# Designing a minibinder for Phlebobranchia dihydrofolate reductase

The target is dihydrofolate reductase from Phlebobranchia.

Target sequence: MPAKDIKIHSVVACCNNGGIGFKGRLPWRLPKEMKYFKRITTGEVEEFGGRRNVVIIGRKTWESIPKSFKPLKDRINIVISRTLDKDCEGPDLVVNSLDELIDLLHSKPWCDKINQVFNIGGNEIYKLIHNSQYCGKIYLTRVLADLQCDTFLENLDDNFTKLPTEGFPEVPQGIQMDKNDLQWKVEVYEKKTT

Starting binder: MSNEELAELLRKYGLRFYNHMIEQGKPDKAEEQLSEVRDLIEEVKSKSNDEIIAKFVNIVSFFAVDYGLDEDEMFEIIDEVLSQ

The two are predicted to dock like this:
Amino acid sequence: MPAKDIKIHSVVACCNNGGIGFKGRLPWRLPKEMKYFKRITTGEVEEFGGRRNVVIIGRKTWESIPKSFKPLKDRINIVISRTLDKDCEGPDLVVNSLDELIDLLHSKPWCDKINQVFNIGGNEIYKLIHNSQYCGKIYLTRVLADLQCDTFLENLDDNFTKLPTEGFPEVPQGIQMDKNDLQWKVEVYEKKTT
Amino acid sequence: MSNEELAELLRKYGLRFYNHMIEQGKPDKAEEQLSEVRDLIEEVKSKSNDEIIAKFVNIVSFFAVDYGLDEDEMFEIIDEVLSQ
């Protein structure tokens, strides 16, 4: 298993101006986008030969998931936190740093059990991964609305290039509409080579 | 909204979710879901309504995605809880 080839893809949503939260809550409710989130992070598990995708979850995001829906089904749930006990019940694993995470993913038995690795936040984990050598694609949902926010995703323009979504069949194409008339679309980004 | 009114809404929708999962042949998950809502009801007396409502709205959202609650019904439940 090549050590340098691990990429951690991000799945993240923001409204106009990059906002991702307000008072510890999402500023929107998008059930169809939530179904997309579940689908892209889970993938086609029948095709993985017993492997599963990994979701990397910050402590606050982990704590926001209702108890009866943890761990997220059909995915290996790894919480990254400097403060949670590694013996904490609920997650499949707890790691205390990005370096520990990478070492874990290269070691048996996990290197034989994983398929793709997704970062699902929160904002501290997005920043950690997006500024690392392990940053893969960023699957960014743009919620096409001006909503009040107090937490913002780091701007991607300087360090990332938007890719044509036609090359990513797992991504819905064009503008999507949820029942409450909120519109959204998915963009895919990759880190610039400089 | 009073604590008792919030608790009654949570009981109403906890039972609605329970029955939905019984109809899908998932009794163990139905019991787990009901238990989580009942734990949340117990918190009503010690936590702010805003915190309880936020937690319940998350439950409704995850439930709708995982167990197929109709989107119109999902938004009706959320609107009622937020307006109360």
């Amino acid at each position: 298993m090549p050590a340098k080839d691990i990429k951690i893809h991000s799945v993240v949503a923001c409204c106009n101006n990059g906002g991702i939260g307000f008072k510890g809550r999402l500023p929107w409710r998008l059930p169809k986008e939530m179904k997309y989130f579940k689908r892209i992070t889970t993938g086609e598990v029948e095709e993985f030969g017993g492997r599963r995708n990994v979701v990397i979850i910050g402590r606050k995001t982990w704590e926001s998931i209702p108890k009866s829906f943890k761990p997220l089904k059909d995915r290996i749930n790894i919480v990254i936190s400097r403060t949670l006990d590694k013996d904490c019940e609920g997650p499949d694993l707890v790691v205390n740093s990005l370096d520990e995470l990478i070492d874990l993913l290269h070691s048996k038995p996990w290197c034989d059990k994983i398929n793709q690795v997704f970062n699902i936040g929160g904002n501290e984990i997005y920043k950690l991964i997006h500024n690392s050598q392990y940053c893969g694609k960023i699957y960014l949902t743009r919620v096409l609305a001006d909503l009040q926010c107090d937490t913002f995703l780091e701007n991607l323009d300087d360090n990332f290039t938007k890719l044509p979504t036609e090359g990513f069949p797992e991504v819905p194409q064009g503008i999507q509409m949820d029942k409450n008339d909120l519109q959204w679309k998915v963009e895919v980004y990759e880190k610039k080579t400089t | 909204m009073s604590n008792e009114e919030l608790a009654e809404l949570l009981r109403k929708y906890g039972l609605r979710f329970y029955n939905h999962m019984i109809e899908q042949g998932k009794p163990d998950k139905a019991e787990e879901q009901l238990s989580e809502v009942r734990d949340l009801i117990e918190e009503v007396k010690s936590k702010s309504n805003d915190e309880i409502i936020a937690k319940f709205v998350n439950i409704v959202s995850f439930f709708a995605v995982d167990y197929g609650l109709d989107e119109d019904e999902m938004f009706e439940i959320i609107d009622e809880v937020l307006s109360q």

Every structure and binding outcome here is a computed prediction, not a measurement.

## Helices 2 and 3 against target P66 to F69

How does the starting design, the first incumbent, respond to E36F and V57E?

Result: The mutant is far less likely to bind, by the model. Binder E36 on helix 2 hydrogen-bonds to target K67 and S68, which a phenylalanine side chain cannot do, and V57 on helix 3 rests against target R29. The mutant cannot be placed reliably, so its contacts are unknown.

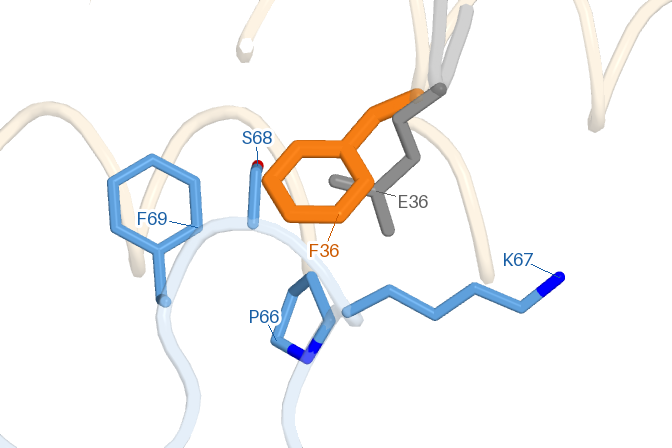
E36F overlaid on the earlier pose near target P66 to F69, with the old side chain gray, the new one orange and target residues blue. Each close-up shows one of several predicted models, with close polar atoms joined by dashes; the text counts only contacts that most of the models share.

What follows from Q33D, F62L and M74A?

Result: Predicted affinity is much lower. Binder F62 on helix 3 packs against target M34, I65, P66 and F69, whereas leucine reaches only P66 and F69. D33 keeps a hydrogen bond to target S68 but leaves F69, and A74 on helix 4 loses target P31. Thinner nonpolar packing is a plausible cause.

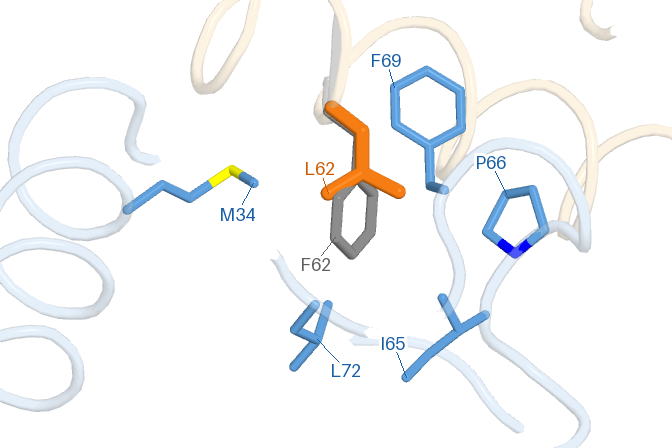
F62L beside target M34, I65, P66 and F69.

How do Q33M, E36D and E42A, all on helix 2, fare?

Result: Binding is less likely, by the model. Binder D36 preserves the hydrogen bonds to target K67 and S68, and position 42 has no stable contact either way. M33 gives up glutamine's bond to target S68 and its packing on F69, which may contribute.

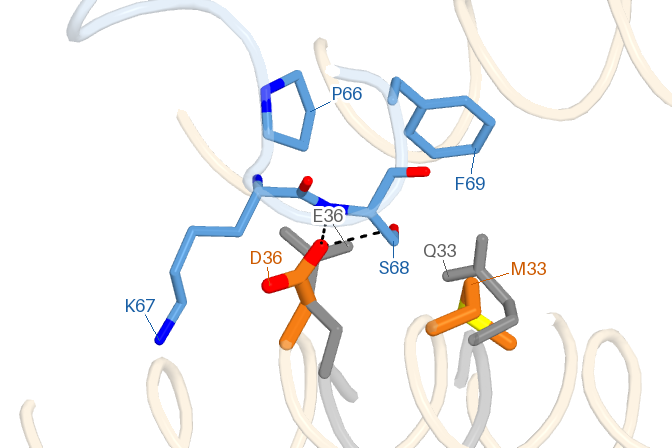
E36D and Q33M near target P66 to F69.

## Contacts across helices 2, 3 and 4

What do D50E, E71R and L82N do?

Result: They give a far lower predicted affinity. Binder E71 on helix 4 forms a salt bridge with target K32 and touches P31 and K179. Arginine retains only P31, perhaps because its positive charge suits the neighboring lysines poorly. E50 gains packing on target K23 and N82 a hydrogen bond to target R25, without rescuing the mutant.

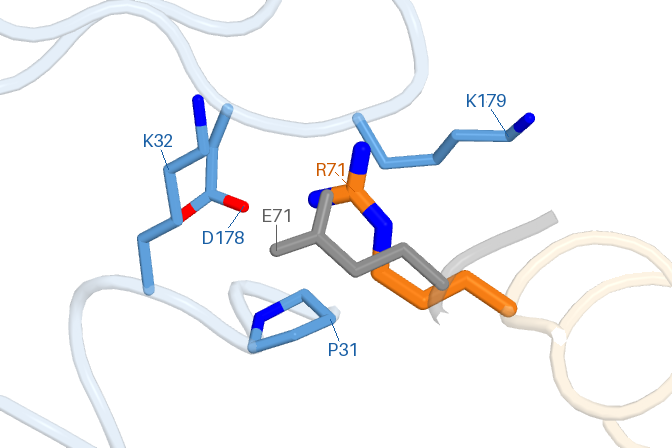
E71R among target P31, K32, D178 and K179.

Where do E36W, V57T and F62Y leave the design?

Result: By the model, it is much less likely to bind. No dependable binding arrangement emerges. Tryptophan removes the carboxylate that bonds to target K67 and S68, while threonine and tyrosine put hydroxyls where nonpolar side chains meet the target. Any of these could matter.

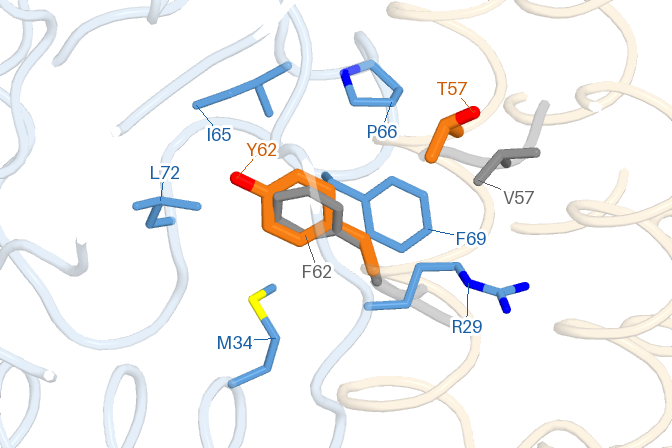
F62Y and V57T with target R29, M34, I65, P66 and F69.

What is the effect of E36L, D66A and Y67I?

Result: Predicted affinity is lower. Binder L36 touches target K67 but lacks glutamate's hydrogen bonds. On helix 3, A66 forfeits the salt bridge to target K38, and I67 loses tyrosine's contact with target F69. These polar and packing losses cannot be weighed separately here.

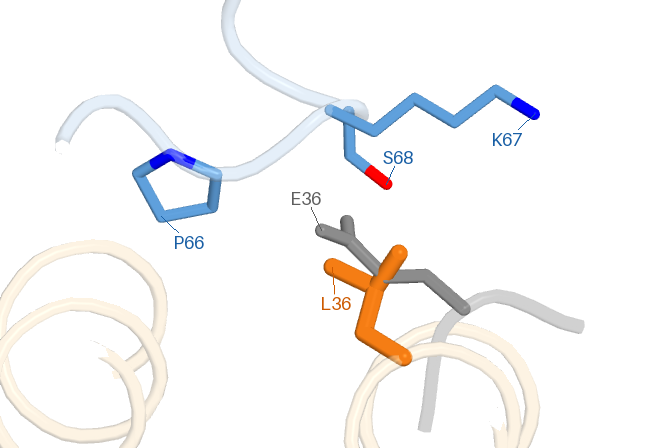
E36L beside target P66, K67 and S68.

What if E36L is paired with E71Y?

Result: This mutant is more likely to bind, by the model, and becomes the incumbent. Binder L36 only grazes target P66 to S68, so the old hydrogen bonds are dispensable here, perhaps because binder E32 now bonds to S68. Y71 keeps packing on target P31 and K179 and trades the K32 salt bridge for a hydrogen bond to K35. Removing a negative charge near target D178 may also help.

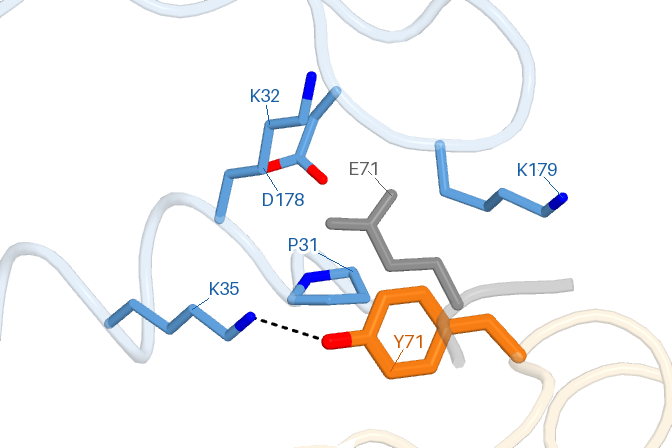
E71Y among target P31, K32, K35, D178 and K179.

How does this incumbent take L36I, A54T and F63Q?

Result: Its predicted affinity is far lower. On helix 3, binder A54 sits against target G24 and R25, and F63 against target F69. Threonine might crowd the loop, and glutamine gives up an aromatic pairing, but the mutant's position is too uncertain to confirm either idea.

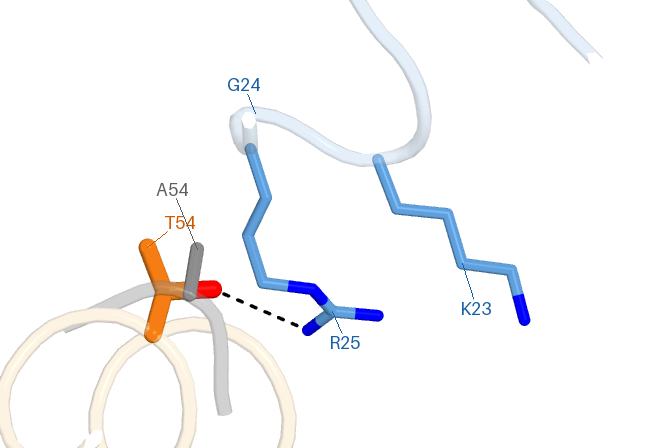
A54T beside target K23, G24 and R25.

What comes of F63M with L82H?

Result: The model makes binding much less likely. Binder F63 leans on target F69, and L82 on helix 4 on target R25. The replacements remove a ring at one site and add polarity at the other. Without a trustworthy complex, contacts cannot explain the drop.

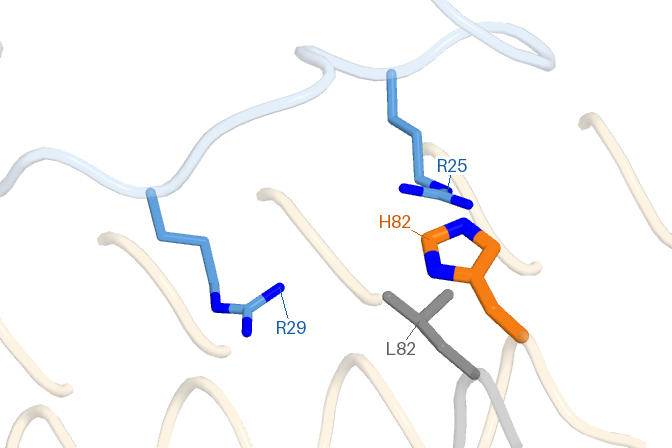
L82H overlaid on the earlier pose near target R25 and R29.

How do A54L, S61H and D79E compare with the incumbent?

Result: Predicted affinity is much lower. Each binder side chain grows: position 54 against target G24 and R25, position 61 near target M34, and position 79 at a salt bridge to target R29. Crowding is possible, though no reliable placement is available to show it.

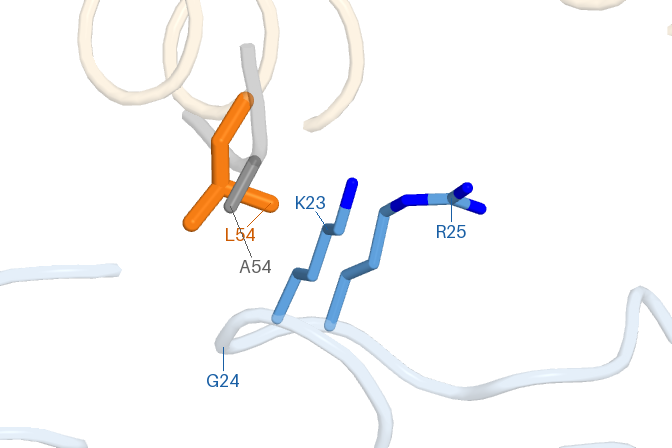
A54L beside target K23, G24 and R25.

What happens with K55L and S61M on helix 3?

Result: Predicted affinity is higher, and both replacements are carried forward. Binder K55 only brushes target E63, while leucine settles against S64. Binder S61 scarcely reaches target M34, while methionine packs on R29, P31 and M34. Its flexible, nonpolar chain plausibly fills space that serine leaves empty, although the two replacements are not tested apart.

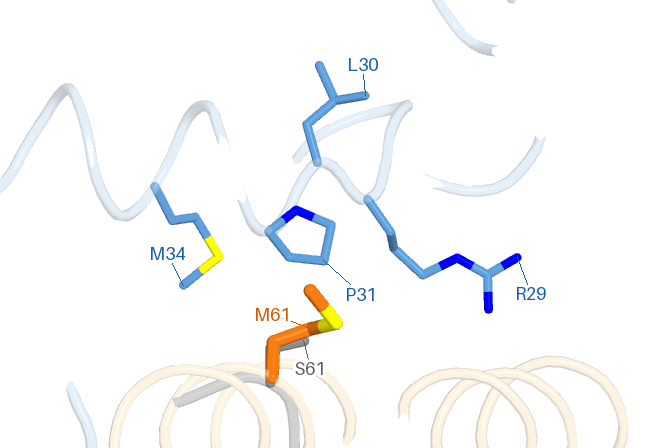
S61M with target R29, L30, P31 and M34.

What does restoring two starting residues, through L55K and Y71E, do?

Result: The mutant is less likely to bind, by the model. Binder K55 loses the packing on target S64. E71 regains its salt bridge to target K32 but again lies near the like-charged D178. Since M61 stays, the comparison suggests that L55, Y71 or both earn their place.

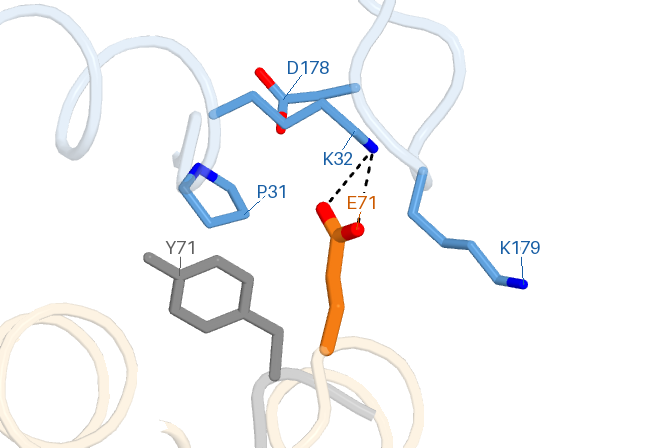
Y71E near target P31, K32, D178 and K179, with the old binder overlaid on the new pose.

## The surfaces around target F69, P31 and K179

How do F62V, F63V and D66E on helix 3 fare together?

Result: Predicted affinity is about the same, and the incumbent stays. Binder V62 loses target I65 but keeps P66 and F69, and V63 still meets F69. E66 makes a salt bridge to target K38 that D66 lacks in this incumbent. That gain, along with extra packing by binder L36, may offset the smaller side chains.

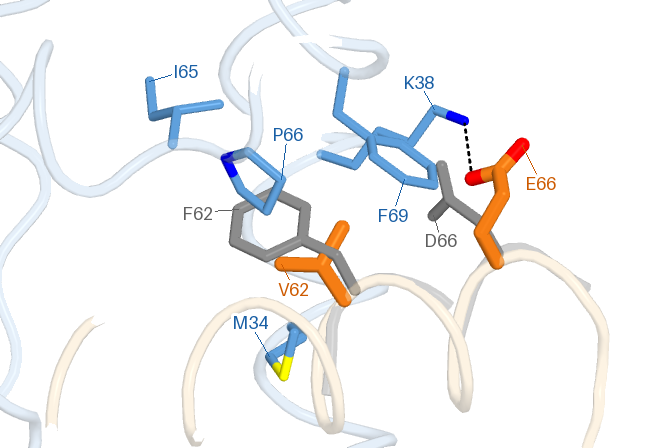
F62V and D66E with target K38, I65, P66 and F69.

What follows from A7V, L36D and Y71E?

Result: By the model, binding is far less likely. Binder position 7 on helix 1 makes no lasting target contact. D36 gains hydrogen bonds to target S68, and E71 forms a salt bridge with target K35 while losing K179. The contacts do not explain so large a fall, though removing Y71 again accompanies a setback.

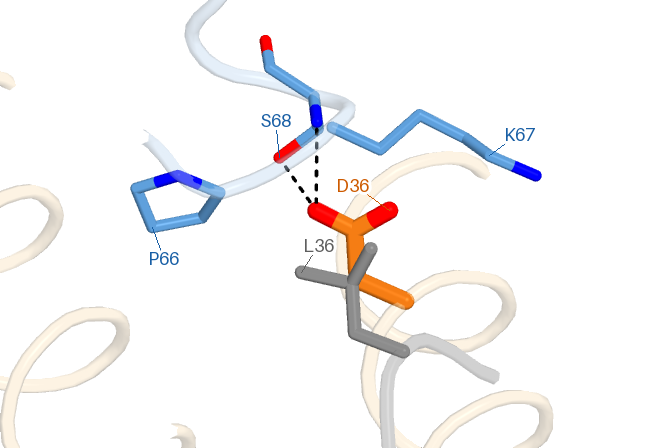
L36D beside target P66, K67 and S68.

What is the effect of Q24N, F63Y and F75D?

Result: The mutant has a higher predicted affinity and takes over as incumbent. On helix 4, binder F75 packs on target R29, P31 and K179, whereas D75 forms salt bridges with R29 and K179 and a hydrogen bond to N180. An acid appears to suit this basic patch. Y63 keeps target F69 and adds a hydrogen bond to S68, so it may share the credit. N24, like Q24, has no stable target contact.

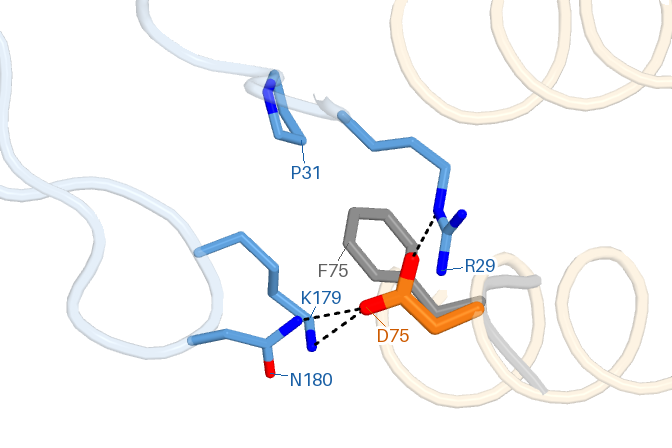
F75D among target R29, P31, K179 and N180.

Where do A54F and F62Y leave this design?

Result: It is much less likely to bind, by the model. Binder F54 keeps target R25 but exchanges G24 for S64, and Y62 adds target M34 to the existing contacts. Meanwhile, binder D50 and L82 lose target K23 and R25, respectively. Bulk at 54 may disturb the fit to that loop, or the hydroxyl at 62 may be costly to bury.

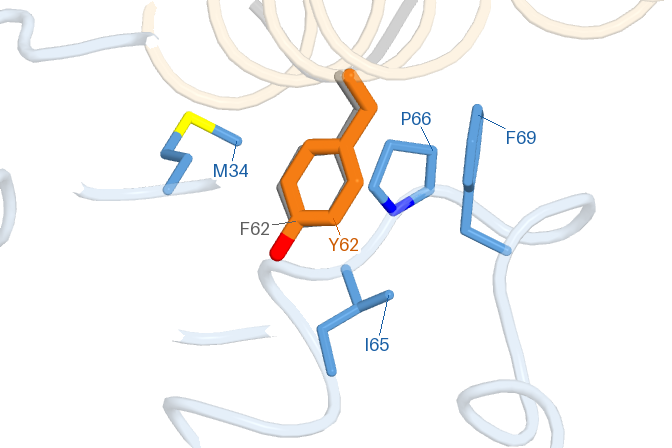
F62Y beside target M34, I65, P66 and F69.

What do M61D and V65F on helix 3 do?

Result: Predicted affinity is lower. Binder D61 holds target R29 but loses M34, and F65 holds target M34 and K35 but loses P31. The salt bridge from binder D66 to target K38 and the hydrogen bond from binder Y71 to target K35 also disappear. A charge or a larger ring may fit this partly nonpolar surface poorly.

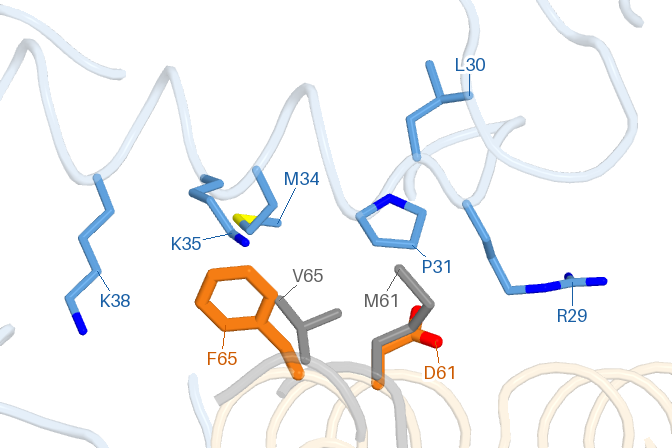
V65F and M61D with target R29, P31, M34, K35 and K38.

## The whole interface

The best design is the incumbent formed by Q24N, F63Y and F75D, which also carries E36L, K55L, S61M and E71Y. Its predicted affinity is far higher than the starting design's, and its interface is modelled with confidence.

Final binder: MSNEELAELLRKYGLRFYNHMIENGKPDKAEEQLSLVRDLIEEVKSKSNDEIIALFVNIVMFYAVDYGLDYDEMDEIIDEVLSQ

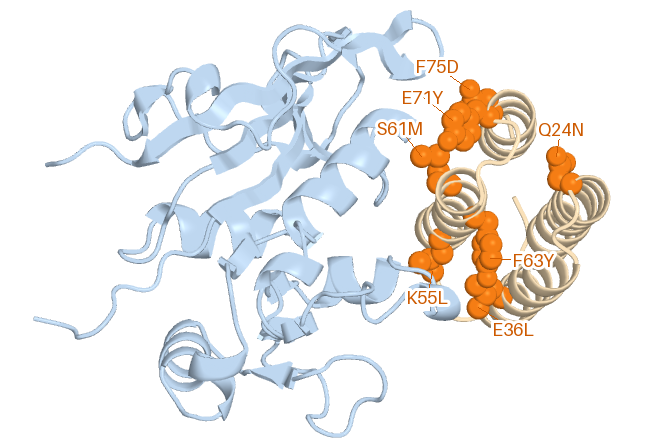
The final complex, with the target pale blue, the binder pale orange and side chains that differ from the start as orange spheres.

The predictions favor a largely nonpolar face on binder helix 3: leucine at 55 against target S64, methionine at 61 and valine at 65 around target M34, and I59, F62, Y63 and Y67 over the target stretch from I65 to F69. Valines at 62 and 63 are tolerated alongside D66E, so those rings are not strictly required. Polar contacts border this face, with binder N58 bonding to the backbone of target S64, Y63 to target S68, and an acid at 66 pairing with target K38.

On helix 4, the predictions favor tyrosine at 71 against target P31 and K179, and acids at 72, 75 and 79 facing the basic patch of target R29 and K179. They disfavor mutants with larger residues than alanine at 54, tyrosine at 62, aspartate or histidine at 61, or a charge at 71. Because every mutant combines replacements, each of these preferences remains an inference.